# Shaping a minibinder for a Spirosoma histidine kinase

The target was a histidine kinase from the bacterium Spirosoma, and the sequence used here may represent a single domain of it.

Target sequence: MAFHSPTGLGQSDEPTVWVVDDDEDDRLFISSAFEDIQCPVSVLALADGDQLLPKLASCQKLPRLILLDINMRRQNGFDTLTQLRSTPTFAHLPVVMLTTSSDSCDLQRSLALGANQFMTKPANYNQLVMLAQGLTEQWALA

Starting minibinder, 66 residues: MNLEELFRAARETIREIEELIEALERGGYGGKERRYLEESLYYVIKYLKPLMRKIEEEMERERRRE

Folding the sequences together gives this model.
């Protein structure tokens, strides 16, 4: 108990943002970006799309936002999004695709499958921090 | 992107890396600011790999056209 930081609010310490991305570096950079915004937000990171639904089913609190990469080896982001939207308990969860792709076909497919937004990973860290700040404001993640 | 656009992106990326290295070498930054610069450098370096792969792919594509 003493090692646990008190929240000061009586709210859960559980992350409000989940990141699903099979690139170890990107999971770390995105988590760091959310730590570097004005009101830091902790992130739960998953290494593959096939981990998303099992983790949602086992958690007591649902995320307010899921950041979903497209190009993942075990289960890609399109299949993951389709699976999520086909599962009534979780079909409403907000999903923003955050991916290296800037292909208009990937954008249109993401939206057709039910993504709330499609964003290309920025070219530099400052832009990634600004992106995290914008998402936090838009989705009330803090 | 064509080769000219890719080479321009590569030059810009290299310039950013050089600027970050110079800032880190100058020093004088607190721990949080230094960590931010380090994250910026590591991030840009990670971006360089896929950029180089795109250049290689486009150069191969151009070779086939000849």

The site on the target combined helices and loops. One helical stretch carried Phe29 and Ser32 among the acidic residues Asp25, Asp26, Glu35 and Asp36. Nearby, a loop containing Pro122, Ala123 and Asn124 led into a helix bearing Tyr125, Asn126, Leu128 and Val129. The binder faced this surface mainly with its second helix.

Nothing was measured in a lab: every structure and every outcome was a computed prediction. Each round made one substitution in the parent sequence, meaning the best design up to that point.

## Round 1: Y43A

Replacing Tyr43 in the binder's second helix with alanine was predicted to be strongly deleterious. The tyrosine had rested against target residues Phe29, Pro122, Ala123, Asn124, Tyr125 and Leu128, with a hydrogen bond to the backbone of Pro122. With alanine, the binder could not be placed reliably. A methyl group probably left too much space unfilled, and it could not supply the hydrogen bond. The starting design remained the parent sequence.

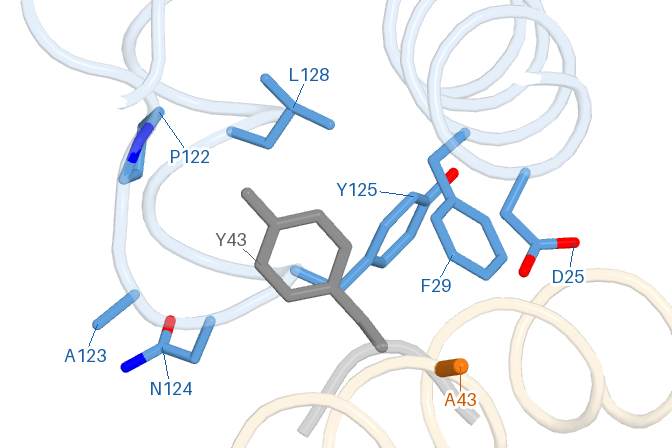
Y43A, with the old side chain in gray, the new one in orange and target residues, including Phe29, Pro122 and Tyr125, in blue. These views use one predicted model apiece and draw its polar contacts as dashes; the description keeps to bonds found in a majority of the models.

## Round 2: E39L

With leucine in place of Glu39 in the second helix, the binder was predicted to bind far better. Glutamate had lain against the target's Tyr125, and leucine kept that contact while also reaching Phe29. A nonpolar side chain plausibly suited these aromatic rings better than a carboxylate, which is costly to remove from water. Elsewhere, binder Lys46 gained a salt bridge to target Asp25, and binder Arg35 lost one to target Asp36. E39L was carried forward.

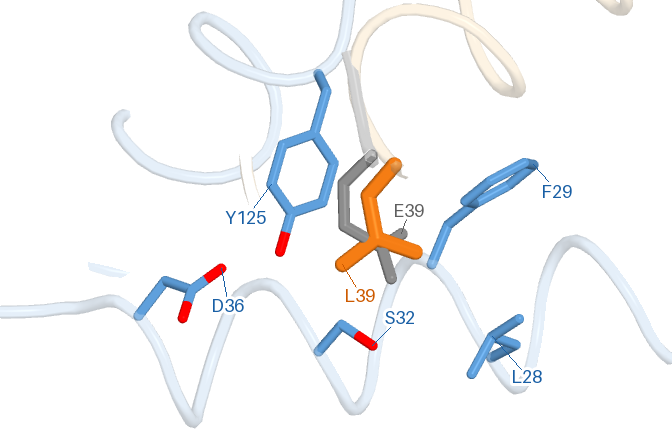
E39L beside target residues Phe29, Ser32 and Tyr125.

## Round 3: Y42R

Changing the binder's Tyr42 to arginine was predicted to be neutral. In the parent sequence, this second-helix tyrosine touched the target's Asp25 and Phe29 and hydrogen-bonded to the aspartate. Arginine stayed against Phe29 and formed a salt bridge with Asp25. However, binder Lys46 lost its own bridge to that residue, and binder Val44 lost contact with target Asn124. One charge pair may simply have replaced another, and Tyr42 was kept.

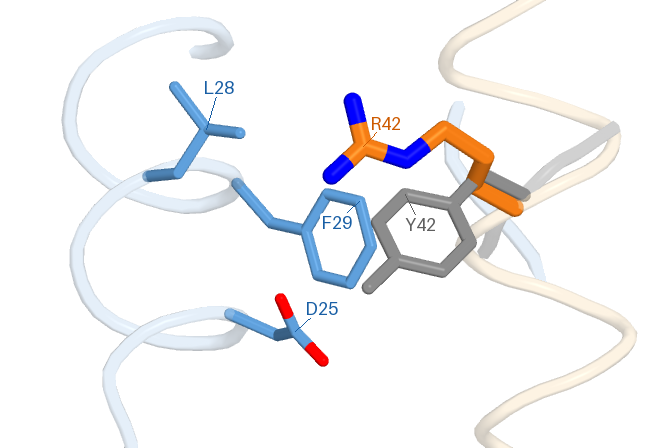
Y42R with the target's Asp25, Leu28 and Phe29.

## Round 4: E66Q

A variant with glutamine instead of Glu66, at the binder's C-terminal end, ranked about the same as the parent sequence. Neither residue made a lasting contact with the target from this loop position, so removing the charge probably had little to act on. The substitution was not retained.

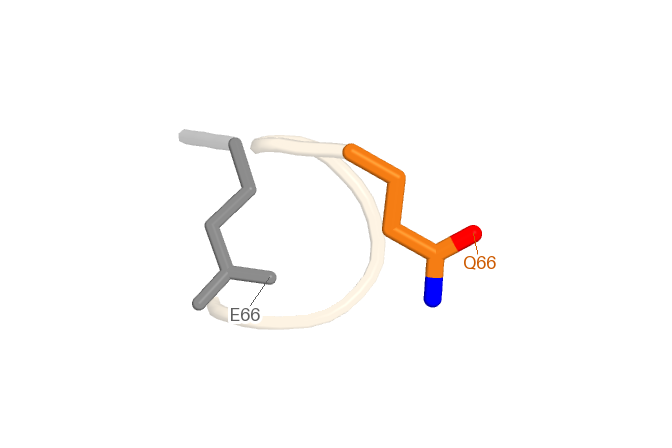
E66Q, with the old binder laid onto the new pose and no target residue close enough to draw.

## Round 5: Y36I

Substituting isoleucine for Tyr36 in the second helix made the binder rank far worse. The tyrosine had contacted the target's Asp36, Tyr125 and Val129 and formed a hydrogen bond with Asn126. Isoleucine held on to Asp36 alone. Binder Arg35 regained its salt bridge to that aspartate, while binder Val44 parted from target Asn124.

The shorter, branched side chain apparently could not span the target's helices as the ring had, and it had no hydroxyl to offer. Tyrosine stayed.

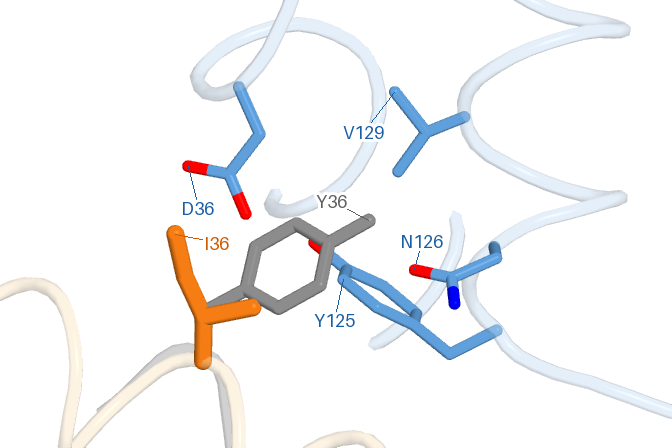
Y36I among target residues Asp36, Tyr125, Asn126 and Val129.

## Round 6: V44F

Enlarging the binder's Val44 to phenylalanine left the ranking essentially unchanged. Both side chains reached from the second helix to the target's Asn124. Around them, binder Leu39 gained contact with target Ser32, but the binder's Glu16, Lys46 and Tyr47 lost their respective links to the target's Asn124, Asp26 and Ala123. The added bulk seemed to rearrange the interface without a net gain, and the parent sequence kept valine.

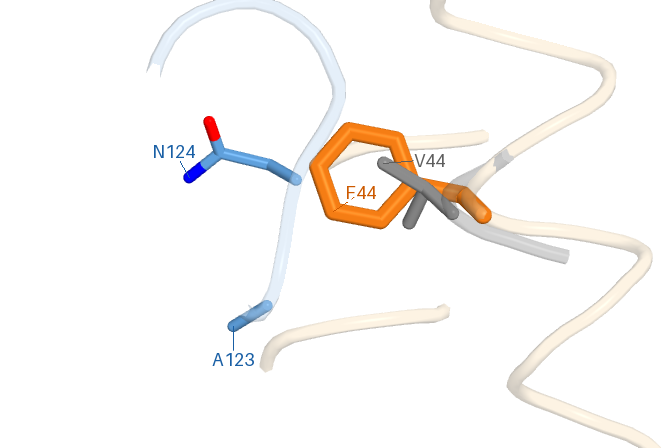
V44F next to the target's Ala123 and Asn124.

## Round 7: K32H

Histidine in place of Lys32, in the binder's second helix, was predicted to be neutral. Lysine had no stable partner on the target, and histidine only grazed the target's Asp36. This position probably lay too near the rim for the exchange to matter, and it was not carried forward.

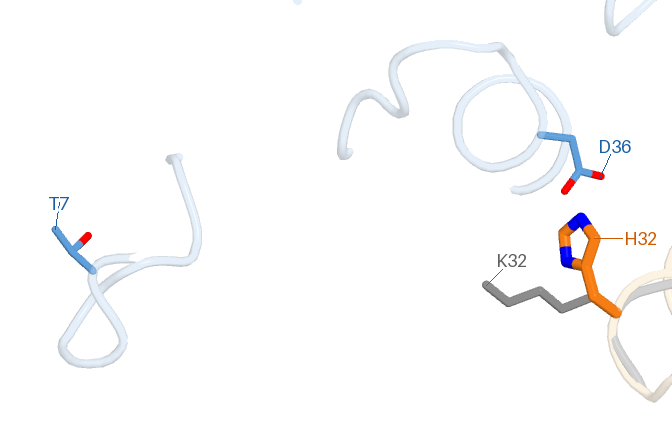
K32H with target residues Thr7 and Asp36.

## Round 8: K54E

Reversing the charge at the binder's Lys54 with glutamate gave a design that ranked level with the parent sequence. Neither side chain engaged the target consistently from this later part of the second helix. The salt bridge between binder Lys46 and target Asp25 disappeared, suggesting that this pairing was dispensable. Lys54 was retained.

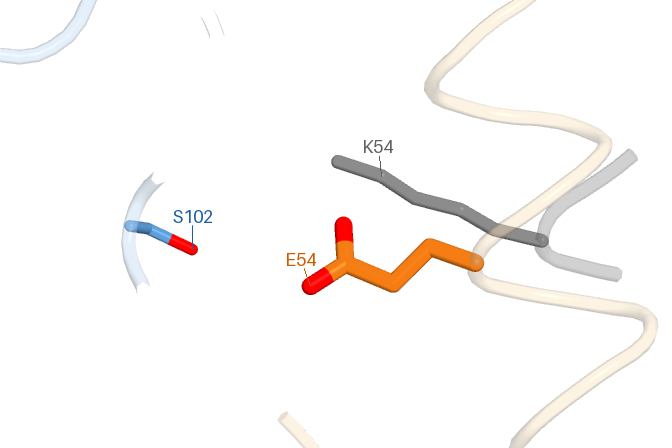
K54E with the target's Ser102.

## Round 9: R34K

When Arg34 in the second helix became lysine, the binder was predicted to bind about as well as before. The substitution preserved the positive charge, and neither residue had a persistent target contact, which fits the lack of an effect. The parent sequence was unchanged.

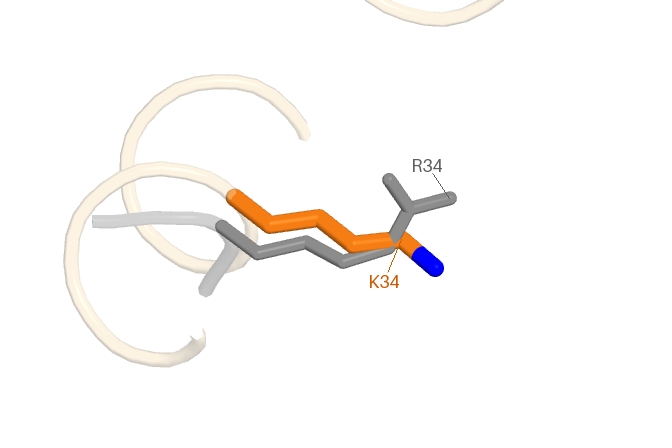
R34K on the binder, with no target residue near enough to be shown.

## Round 10: Y43L

The variant carrying leucine at the binder's Tyr43 ranked far worse. It yielded no trustworthy model of the complex, whereas tyrosine had nestled between the target's Phe29 and the segment around Pro122 and Tyr125. Leucine is hydrophobic and much larger than alanine, yet both fared poorly here. The position therefore seemed to need tyrosine's long, flat shape, its hydrogen bond to the target backbone, or both. Tyr43 stayed.

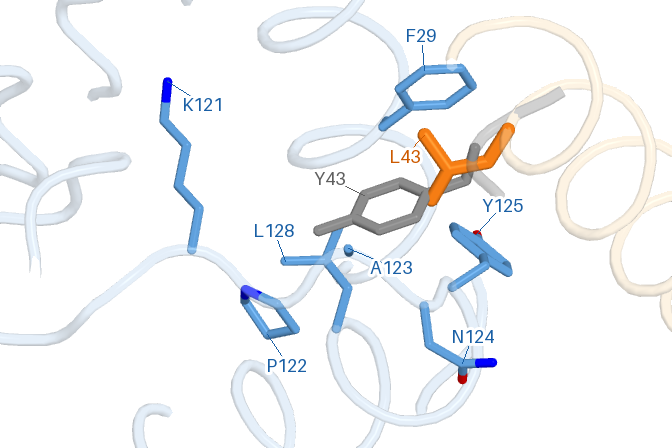
Y43L amid target residues including Phe29, Pro122, Tyr125 and Leu128.

## Round 11: S40Y

Exchanging Ser40 in the binder's second helix for tyrosine was predicted to be highly deleterious. Serine had only brushed the target's Tyr125, and the variant had no dependable bound arrangement. With so little contact to lose, crowding is the likelier explanation: a large ring at this spot may have kept the helix from settling onto the target. Serine was kept.

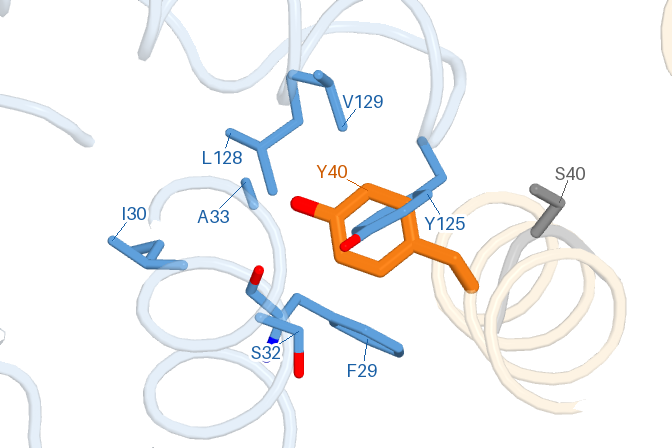
S40Y, with the variant laid onto the earlier design's pose near target residues Phe29, Ala33, Tyr125 and Val129.

## Round 12: R35T

With threonine replacing Arg35 in the second helix, the binder was predicted to bind far worse. In the parent sequence, arginine hydrogen-bonded to the target's Ser32 and formed a salt bridge with its Glu35. The threonine variant could not be positioned with confidence. Short and uncharged, threonine probably could not reach or complement this acidic patch, and its branching may also have suited the helix less well. The substitution was dropped.

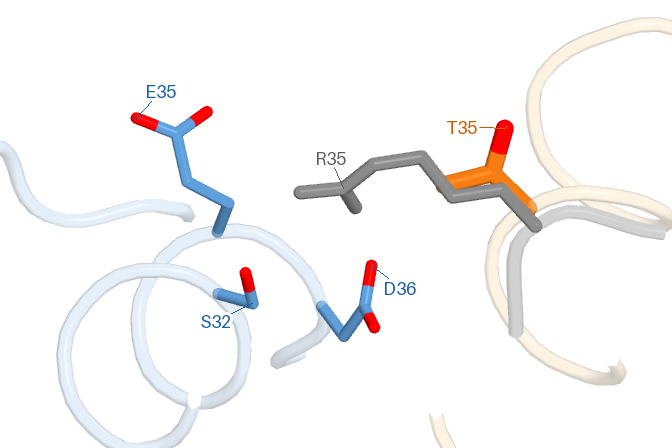
R35T facing the target's Ser32, Glu35 and Asp36.

## Round 13: P50Y

Turning the binder's Pro50 into tyrosine was predicted to be strongly beneficial. Proline had made no sustained target contact, and tyrosine only skimmed the target's Thr100. Binder Leu39 picked up target Ser32, while binder Glu16 no longer rested against target Asn124 and binder Lys46 lost its bridge to target Asp25.

These small shifts did not explain so large a gain. Position 50 lay within the second helix, where proline cannot donate a backbone hydrogen bond and tends to cause a kink. Removing it may have steadied the helix that carried most of the interface. P50Y joined E39L in the parent sequence.

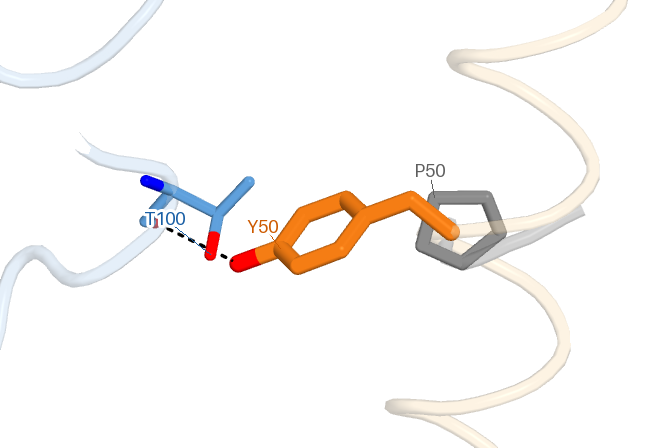
P50Y near target residue Thr100.

## Round 14: Y50L

Leucine in place of the binder's new Tyr50 ranked about the same. It sat more fully against the target's Thr100 than tyrosine had, with no predicted benefit. That an aliphatic and an aromatic side chain served equally supported the idea that losing proline was what mattered. The parent sequence retained Tyr50.

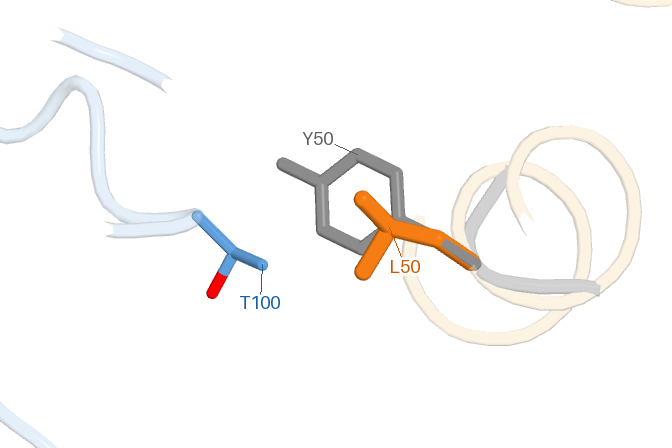
Y50L alongside the target's Thr100.

## Round 15: L39V

Shortening the binder's Leu39 to valine was predicted to be neutral. Leucine had touched the target's Phe29, Ser32 and Tyr125. Valine gave up the serine but still met both aromatic rings, which suggested that they were the important partners. Leucine remained in place.

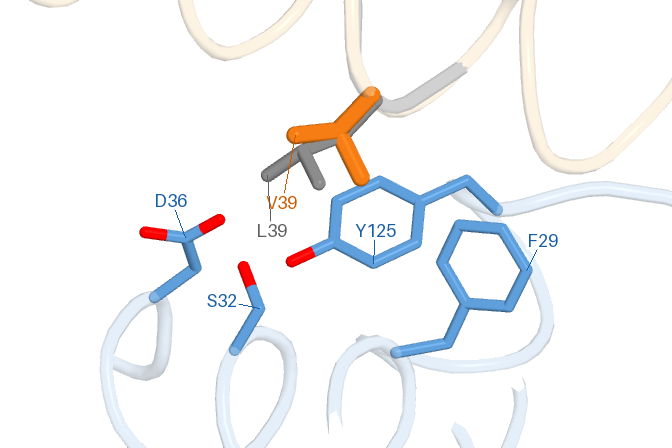
L39V with target residues Phe29, Ser32, Asp36 and Tyr125.

## Round 16: Y43T

Putting threonine at the binder's Tyr43 produced a design that ranked far worse. As with alanine and leucine, no reliable placement on the target emerged. Threonine has a hydroxyl, but it sits close to the main chain, probably too close to reach the backbone of target Pro122. Nor would so small a residue be expected to cover the target's Phe29, Tyr125 and Leu128 as the ring had. Tyrosine was kept.

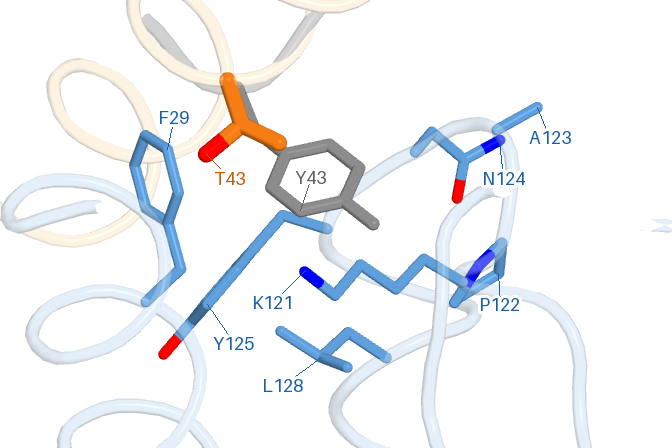
Y43T, with the variant laid onto the earlier design's pose beside target residues including Phe29, Pro122 and Tyr125.

## Round 17: L39A

Trimming Leu39 to alanine gave a binder that was predicted to bind worse. Alanine still touched the target's Tyr125 and made a new contact with its Phe3, but lost Phe29 and Ser32. Since valine had given up Ser32 without penalty, the missing Phe29 contact and smaller nonpolar surface were the likely causes. Glutamate had also failed to reach that ring. Leu39 stayed.

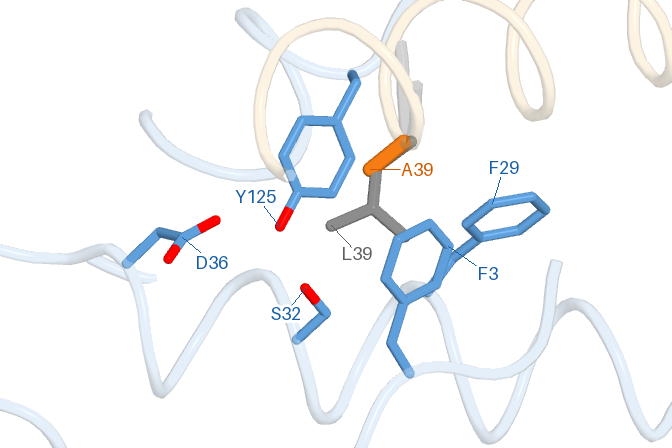
L39A with the target's Phe3, Phe29, Ser32 and Tyr125.

## The best design: E39L/P50Y

The best design overall carried E39L/P50Y. It ranked far better than the start, and its interface was predicted with confidence.

Final sequence: MNLEELFRAARETIREIEELIEALERGGYGGKERRYLELSLYYVIKYLKYLMRKIEEEMERERRRE

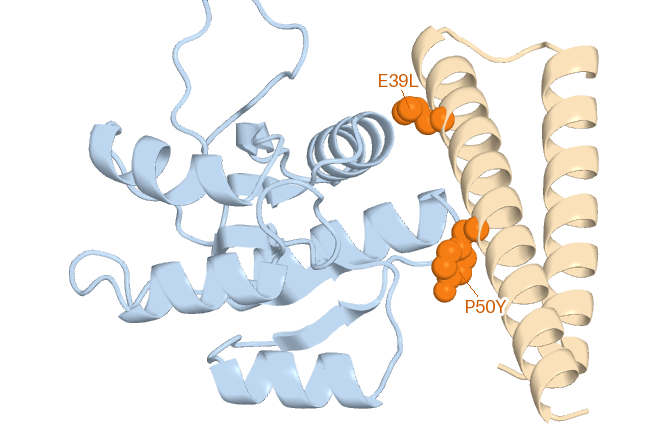
The whole final complex, with the target in pale blue, the binder in pale orange and the E39L/P50Y side chains as orange spheres.

## What this target wants from a binder

The predictions favored a helix presenting tyrosines at binder positions 36 and 43. Tyr43 linked the target's Phe29 to the region around Tyr125 and hydrogen-bonded to the Pro122 backbone, and alanine, leucine and threonine could not stand in for it. Binder Tyr36 reached the target's Tyr125, Asn126 and Val129, which isoleucine did not. Between the tyrosines, position 39 did best with a nonpolar side chain large enough to meet both target Phe29 and Tyr125, meaning leucine or valine rather than alanine or glutamate.

At the acidic edge of the site, the predictions favored a long, positive arginine over threonine at binder position 35. In the final model it paired with the target's Glu35 and Asp36. Binder Lys46 likewise paired with target Asp23 and Asp26, although it was never substituted, so its importance remained untested.

The predictions also argued for keeping binder position 40 small, judging from the one bulky substitution tried, and for avoiding proline at position 50, where tyrosine and leucine served about equally. The substitutions tried at binder positions 32, 34, 42, 44, 54 and 66 made little predicted difference, even when they added a contact or a salt bridge.